# Matching a nanobody to a patch of charge, grease and helix

How does one small protein hold on to a surface that changes character every few residues? The target is phosphopantetheine adenylyltransferase from Spirochaetia, an enzyme of coenzyme A biosynthesis. One side of the chosen site is polar and positively charged, with Ser13 and Lys45 in loops and Arg91 in a strand. The other is largely helical, offering Tyr101, Leu105, Thr108, Gln111 and Leu112, with Leu76 on a loop nearby. A binder needs acids, greasy side chains and aromatic rings, each in its proper place.

Target sequence: MIVRERTAMLPGSFDPPTNGHIDIIERSAKLYEKLYVVVADNVQKQCLFTPDERMEMLRQILKNNHNIEVVSYRGLVVDFARQHNVGVMVRGVRALVDFGYEFELAMTNKQLNPDLEILFMPTSPKYFQLRSSAIKEMAAYGADISPMVPPLVVQLMRNRIKLLTL

The binder is a nanobody, numbered here sequentially along its chain. Its third binding loop, CDR3, supplies most of the contacts, while CDR1, CDR2 and a few framework residues supply the rest.

Starting nanobody: QVQLVESGGGLVQAGGSLRLSCAASGFISDYAVMHWYRQAPGKEREWVAAIIRSDGSTHYADSVKGRFTISRDNAKNTVYLQMNSLKPEDTAVYYCNVVDIIDVDDYKFYWGQGTQVTVSS

Here is the predicted structure of the unmutated complex.
Amino acid sequence: MIVRERTAMLPGSFDPPTNGHIDIIERSAKLYEKLYVVVADNVQKQCLFTPDERMEMLRQILKNNHNIEVVSYRGLVVDFARQHNVGVMVRGVRALVDFGYEFELAMTNKQLNPDLEILFMPTSPKYFQLRSSAIKEMAAYGADISPMVPPLVVQLMRNRIKLLTL
Amino acid sequence: QVQLVESGGGLVQAGGSLRLSCAASGFISDYAVMHWYRQAPGKEREWVAAIIRSDGSTHYADSVKGRFTISRDNAKNTVYLQMNSLKPEDTAVYYCNVVDIIDVDDYKFYWGQGTQVTVSS
């Protein structure tokens, strides 16, 4: 049995997965015996890809990481942690302005689940400015997104943008 | 844009009761967490209680358990704090806060302007 302090989760929308996401996921997987990568499944938000599509992308990208389990979850992520005996939630932080918002969210999550430790992982400087919303906008204008996302995602973005413009 | 307006504060003697209200304007998602915080002069802001909009589950700071009750009325977009057995150390400005968690990467914070609660001995 893996102790809860050795089990982590890394929640996100991953719409699409970016090189910044993969960096943080792989670095976190090295620190814990098990890592849940949790794809948010909130029906009140319009996403470019379905939760199943986002999970499949992540599974293919991360196939060589044997301690990662990719799942989707609808609801508050602190409840996922309780249900799956997760001791640590990892959040990526790109900038100091993002940290303020992430700190406030972490306070809320800690109040709801005091047994969950919330750790912040700074984004590698290489991926400082990667945001899924900016990548979606660039792809819609035909810009080259290959430096920003895994190769699988480049093709899937092109196909999805083509379908939305038909 | 959500705006929060607190009411119900005032002066009360120790042992007394007050009920605070916080009315929210605008859209709040099902997974919003609604809070009360308080800040006494010269002290840091302190979390008091939380309620989850969708299922009504509640959470309390140890200092207020058994004396304060948080509740909500989703039809009115309003959260309440019933404060009983008030003590002078409960004297503070009480703030309503809503953390609207649209999803894990899409969240917003709203704060009210606060309402003064003064408990005299």

Structures and binding effects here are all computed, not measured in any experiment. Each variant is compared with the running best, which is at first the starting nanobody.

## Ile52 to Asn with Phe109 to Leu

What happens when a greasy residue turns polar while an aromatic one loses its ring? In CDR2, Ile52 packs against the target's Leu76 and Leu112. In CDR3, Phe109 lies against Tyr101, Glu104 and Leu105. The variant changes Ile52 to Asn and Phe109 to Leu.

It is predicted to bind far more weakly, so the starting nanobody remains the running best. The model no longer places either new side chain reliably, so there are no new contacts to read. Losing the aromatic ring beside Tyr101 may contribute, but the two changes cannot be separated.

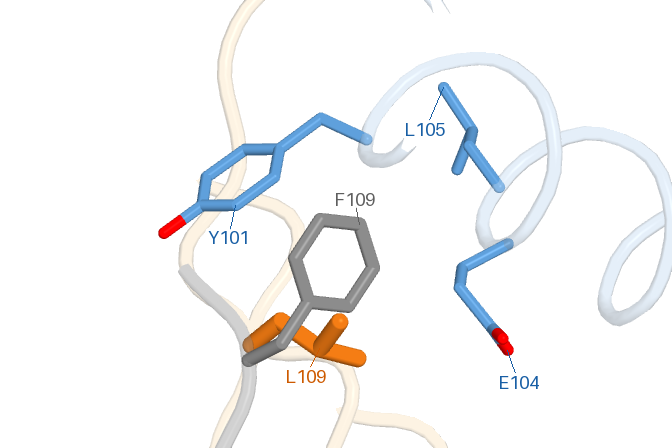
Phe109 to Leu in close-up, with the old side chain in gray, the new one in orange and the target's Tyr101, Glu104 and Leu105 in blue. These views use one predicted model apiece and draw its polar contacts as dashes; the text counts only contacts that most of the models share.

## Val104 to Leu with Phe109 to Met

Can the same ring give way to a flexible chain if a neighbor in the loop grows? Val104 packs on the target's Pro11, Gly12 and Val77, and its backbone hydrogen-bonds to Arg91. This variant changes Val104 to Leu and Phe109 to Met.

The predicted effect is strongly negative, and neither change is kept. Again the modelled interface is too uncertain to show what the new residues touch. Leu is bulkier than Val, which may be a problem in a close-packed spot, though Met109 could equally be to blame.

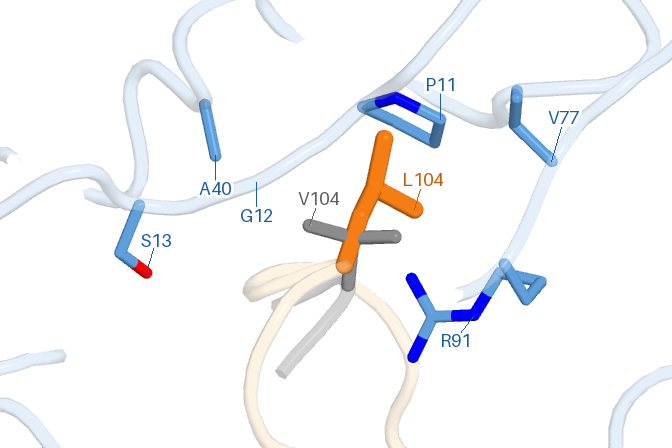
Val104 to Leu in close-up, beside the target's Pro11, Gly12, Val77 and Arg91.

## Asp103 to Glu

If an acid pairs well with a lysine, does a longer acid pair just as well? Asp103 in CDR3 forms a salt bridge with the target's Lys45, packs on Lys45 and Ala40, and hydrogen-bonds to Ser13. Changing it to Glu keeps the charge and adds one carbon.

The variant ranks far lower than the running best, which stays unchanged. No dependable contacts emerge for Glu103. Since the charge is the same, the extra length is the likely suspect.

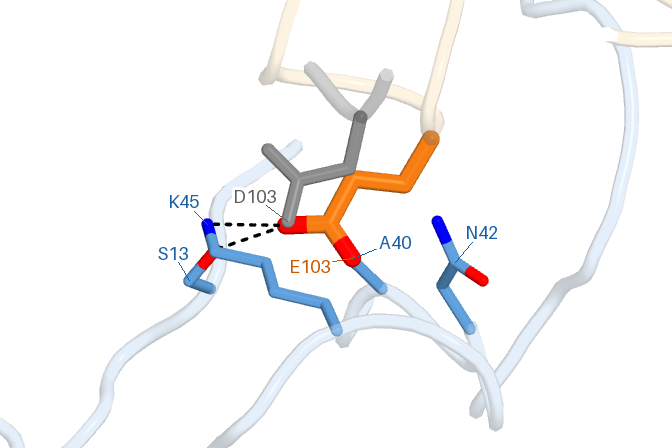
Asp103 to Glu in close-up, near the target's Ser13, Ala40, Asn42 and Lys45.

## Ser29 to Gly with Asp106 to Ser

Does every acid near Lys45 earn its place? Asp106 in CDR3 packs against that lysine, while Ser29 in CDR1 only just reaches the target's Gln44. Here Ser29 becomes Gly and Asp106 becomes Ser.

This pair is predicted to strengthen binding, and both changes carry forward in a new running best. Ser106 now hydrogen-bonds to Lys45, and Gly29 has no steady contact. Elsewhere, Val104 reaches Ala40, and the backbones of Asp105 and Tyr107 hydrogen-bond to Tyr101. In exchange, Val33 loses Thr108, Ile101 loses Leu105, and Asp103 loses its hydrogen bond to Ser13. A small polar residue evidently can serve at 106, but the gain belongs to the pair.

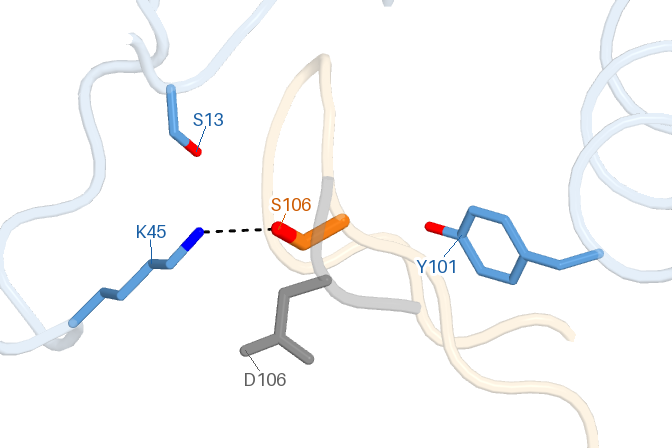
Asp106 to Ser in close-up, with the target's Ser13, Lys45 and Tyr101.

## Tyr31 to Ala with Tyr107 to Phe

How much do two tyrosines matter when one loses its ring and the other only its hydroxyl? In CDR1, Tyr31 packs on the target's Gly75 and Leu76. In CDR3, Tyr107 packs on Tyr101 and Leu105, hydrogen-bonds to Asn109, and uses its backbone to hydrogen-bond to Tyr101. The changes are Tyr31 to Ala and Tyr107 to Phe.

Predicted binding weakens greatly, and the running best keeps both tyrosines. Neither replacement settles into a trustworthy position in the model. Ala31 is too small to cover what Tyr covered, and Phe107 cannot make a side-chain hydrogen bond; either loss could matter.

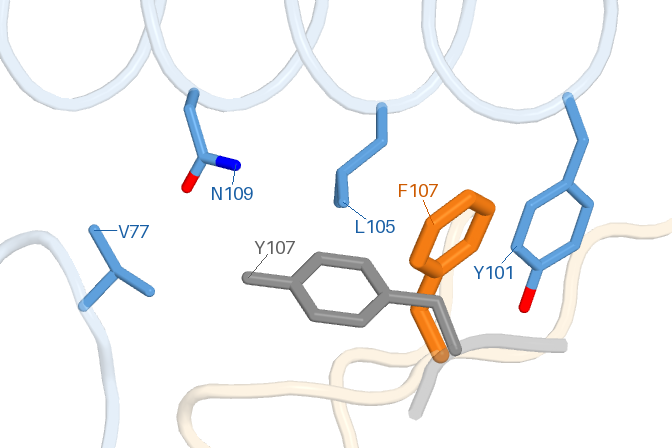
Tyr107 to Phe in close-up, beside the target's Val77, Tyr101, Leu105 and Asn109.

## Tyr31 to Ser with Tyr107 to Phe

Would a small polar residue at 31 fare differently from a small greasy one? The same two tyrosines, with the same contacts, are replaced again, this time with Tyr31 to Ser and Tyr107 to Phe.

This variant also ranks far worse, and it is set aside. The new contacts are once more unresolved. Ser31 brings polarity but no ring, so lost size at 31 remains a plausible cause. Because Phe107 is present in both pairs, its share remains unknown.

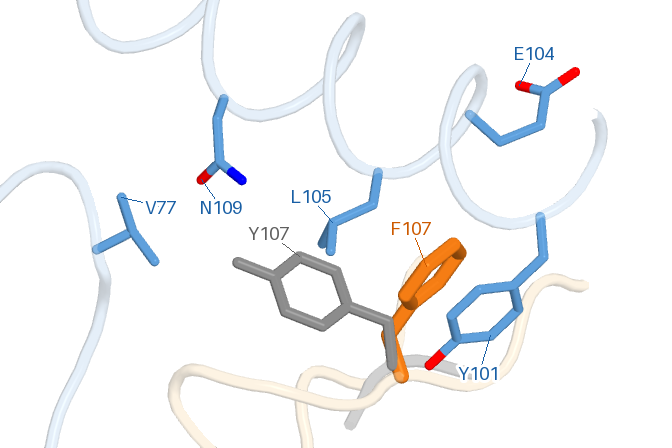
Tyr107 to Phe in close-up, in the variant that also carries Ser31, with the target's Tyr101, Glu104, Leu105 and Asn109.

## Ile102 to Glu

What does a side chain contribute when only its backbone is seen touching the target? Ile102 in CDR3 hydrogen-bonds to Asn42 through its backbone. The change to Glu swaps a greasy side chain for a charged one.

The predicted effect is close to neutral, and Ile102 stays in the running best. The backbone bond to Asn42 survives, while Ser106 loses its hydrogen bond to Lys45. A contact made by the backbone can outlast a drastic change of side chain, which may be why so little shifts.

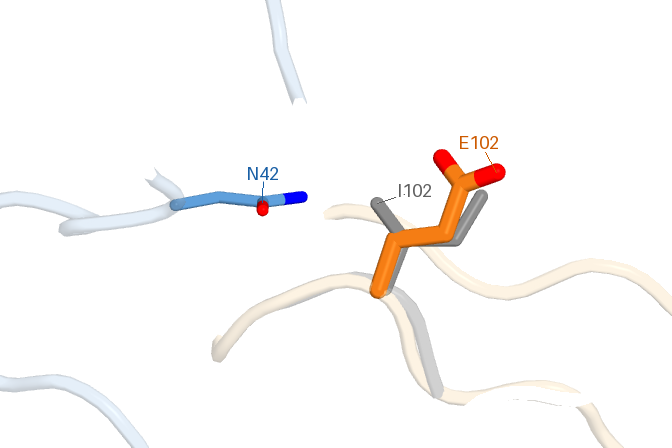
Ile102 to Glu in close-up, next to the target's Asn42.

## Ile102 to Met

Is a greasy replacement a gentler test of the same position? Ile102 still offers its backbone to Asn42, and Met is closer to it in character than Glu is.

Yet the variant is predicted to bind far more weakly, so Ile102 stays. The model gives no reliable placement for Met102. The known contacts do not explain why Met should fail where Glu is tolerated.

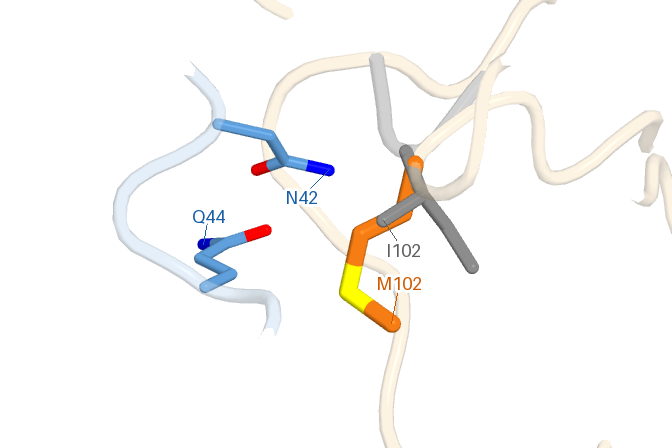
Ile102 to Met in close-up, near the target's Asn42 and Gln44.

## Val99 to Ile

Can one more carbon improve a greasy contact? Val99, in CDR3, packs on the target's Thr108 along the helix. Ile keeps the greasy character and is slightly larger.

The change is predicted to weaken binding severely, and Val99 is retained. With no confident arrangement for Ile99, its contacts cannot be described. Polarity hardly differs, so limited room beside the helix is a reasonable inference.

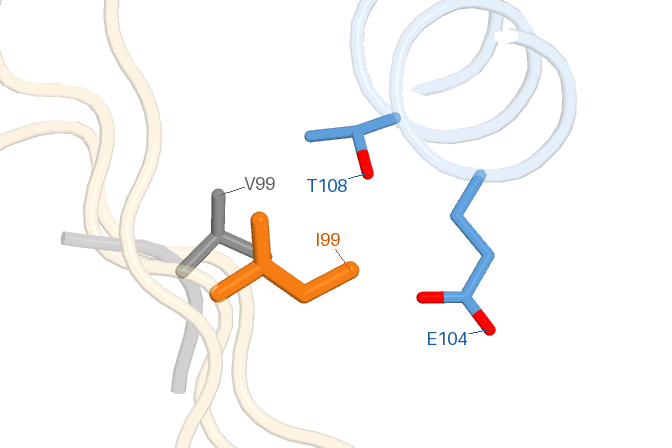
Val99 to Ile in close-up, with the target's Glu104 and Thr108.

## Ile102 to Leu with Asp103 to Asn

What if the acid facing Lys45 keeps its size but gives up its charge? Asp103 now packs on Ala40 and Asn42 and holds the salt bridge with Lys45, while the backbone of Ile102 bonds to Asn42. The variant changes Ile102 to Leu and Asp103 to Asn.

It ranks far below the running best, and neither change is adopted. The model does not resolve contacts for the new pair. Asn is neutral and cannot form the salt bridge, a likely handicap, although Leu102 may share responsibility.

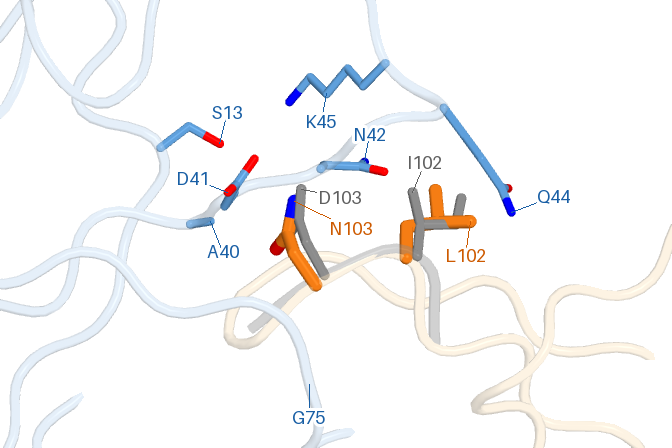
Asp103 to Asn and Ile102 to Leu in close-up, around the target's Ala40, Asn42 and Lys45.

## Asp105 to Tyr

Could a large aromatic ring do more than a small acid beside Arg91? Asp105 forms a salt bridge with that arginine, hydrogen-bonds to the side chain and backbone of Ser13, packs on Gly12, and bonds through its own backbone to Tyr101. The change is to Tyr.

The variant ranks worse, a plain loss though not among the most severe, and Asp105 stays. Tyr105 packs on Pro11, Gly12 and Arg91, and its backbone hydrogen-bonds to Arg91. Val104 also gains Tyr73, and Tyr107 packs on Asn109. The added packing probably fails to repay the lost salt bridge and the bonds to Ser13.

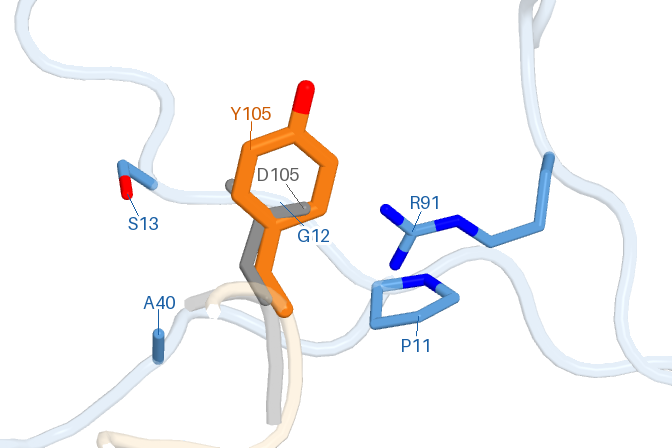
Asp105 to Tyr in close-up, beside the target's Pro11, Gly12, Ser13 and Arg91.

## Ile52 to Thr

Must position 52 be greasy to sit near two leucines? Ile52 packs on the target's Leu76 and Leu112. Thr is smaller and carries a hydroxyl.

The variant is predicted to bind more tightly, and Thr52 joins the running best. It keeps Leu112 but gives up Leu76, while Val33 regains its packing on Thr108. One contact goes and another returns, so the contacts alone do not account for the gain.

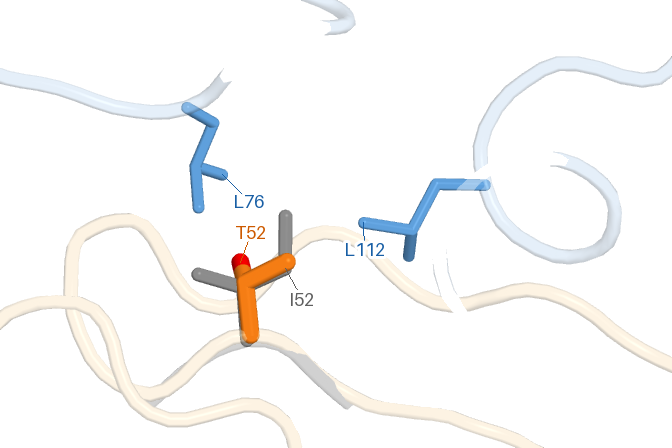
Ile52 to Thr in close-up, with the target's Leu76 and Leu112.

## His35 to Ser

What follows when a side chain that hydrogen-bonds to the target is cut short? His35 in CDR1 bonds to Gln111. Ser is much smaller, though still polar.

The predicted effect is positive, and Ser35 is carried forward. Ser35 itself scarcely meets Gln111, but Trp47 from the framework now hydrogen-bonds to it. That new bond may compensate for the one His35 gave up.

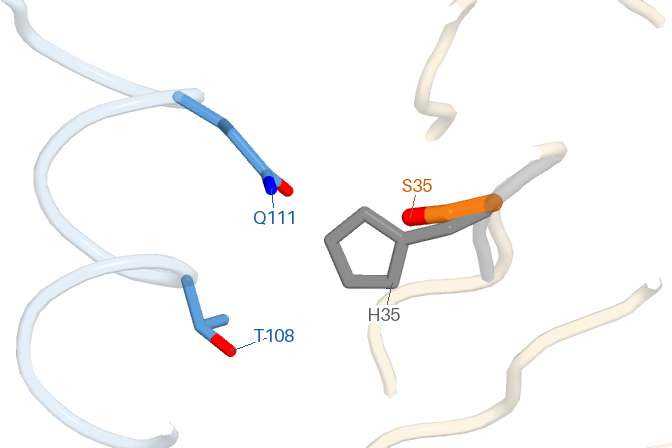
His35 to Ser in close-up, near the target's Thr108 and Gln111.

## Tyr107 to Asp

Can an acid replace the aromatic residue at 107? Tyr107 still packs on Tyr101 and Leu105, hydrogen-bonds to Asn109, and offers its backbone to Tyr101. Asp is small and charged.

Binding is predicted to be far weaker, and Tyr107 remains. No trustworthy contacts can be assigned to Asp107. A small charged group is a poor substitute for a ring packed against Tyr101 and Leu105, which probably explains much of the loss.

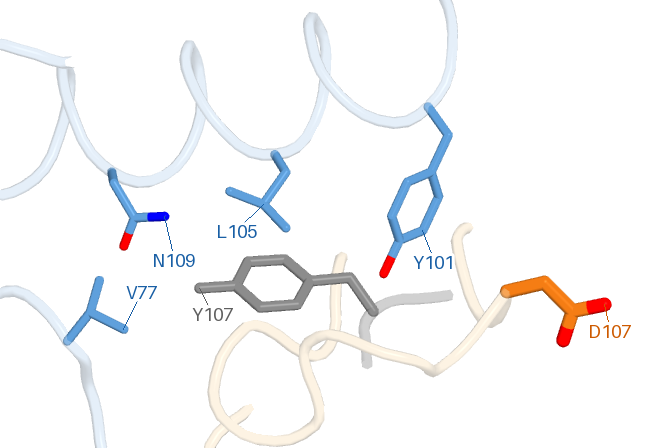
Tyr107 to Asp in close-up, with the variant laid onto the earlier design's pose and the target's Tyr101, Leu105 and Asn109 shown.

## Ile102 to Thr

If the backbone does the bonding at 102, will a small polar side chain do? Ile102 still bonds to Asn42 in that way, and the change is to Thr.

The variant ranks far lower, so Ile102 stays. The backbone bond persists, but the nanobody shifts on the target. Asp103 loses Ala40, and Val104 loses Pro11 and Val77. Tyr31 gains Asn42 and Thr52 gains Leu76, while the binder's Asp55 comes near the target's Asp79, where like charges should repel. The shift probably costs more than it returns.

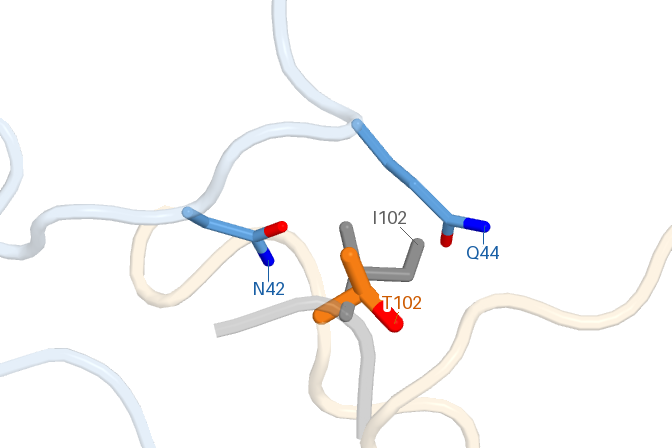
Ile102 to Thr in close-up, with the target's Asn42 and Gln44.

## What this site asks of a binder

The overall best is the nanobody carrying Gly29, Ser35, Thr52 and Ser106, predicted to bind far more tightly than the start.

Final nanobody: QVQLVESGGGLVQAGGSLRLSCAASGFIGDYAVMSWYRQAPGKEREWVAAITRSDGSTHYADSVKGRFTISRDNAKNTVYLQMNSLKPEDTAVYYCNVVDIIDVDSYKFYWGQGTQVTVSS

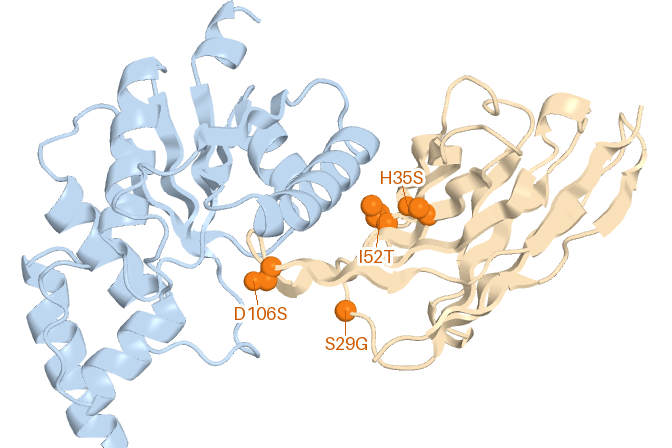
The whole final complex, with the target in pale blue, the binder in pale orange and the side chains that differ from the start as orange spheres.

So what do the predictions favor? Toward Lys45 and Arg91, they favor short acids: Asp103 for the lysine and Asp105 for the arginine and Ser13. Lengthening the first or replacing the second with Tyr is best avoided. Removing the charge at 103 also looks risky, though it was tried only alongside Leu102. Position 106 can be small and polar.

Against the helix, the predictions favor Tyr at 107 and a compact Val at 99. Asp is a poor choice at 107, and Ile at 99. Keeping Tyr31, Val104 and Phe109 is prudent, but their replacements came only in pairs, so the evidence is less direct. Positions 35 and 52 accept smaller polar residues, Ser and Thr, although Asn at 52 accompanied a large loss when paired with Leu109.

Position 102 calls for caution. Its backbone meets Asn42, and Glu is tolerated there, yet Met and Thr are strongly disfavored, and no simple rule of size or polarity covers all three.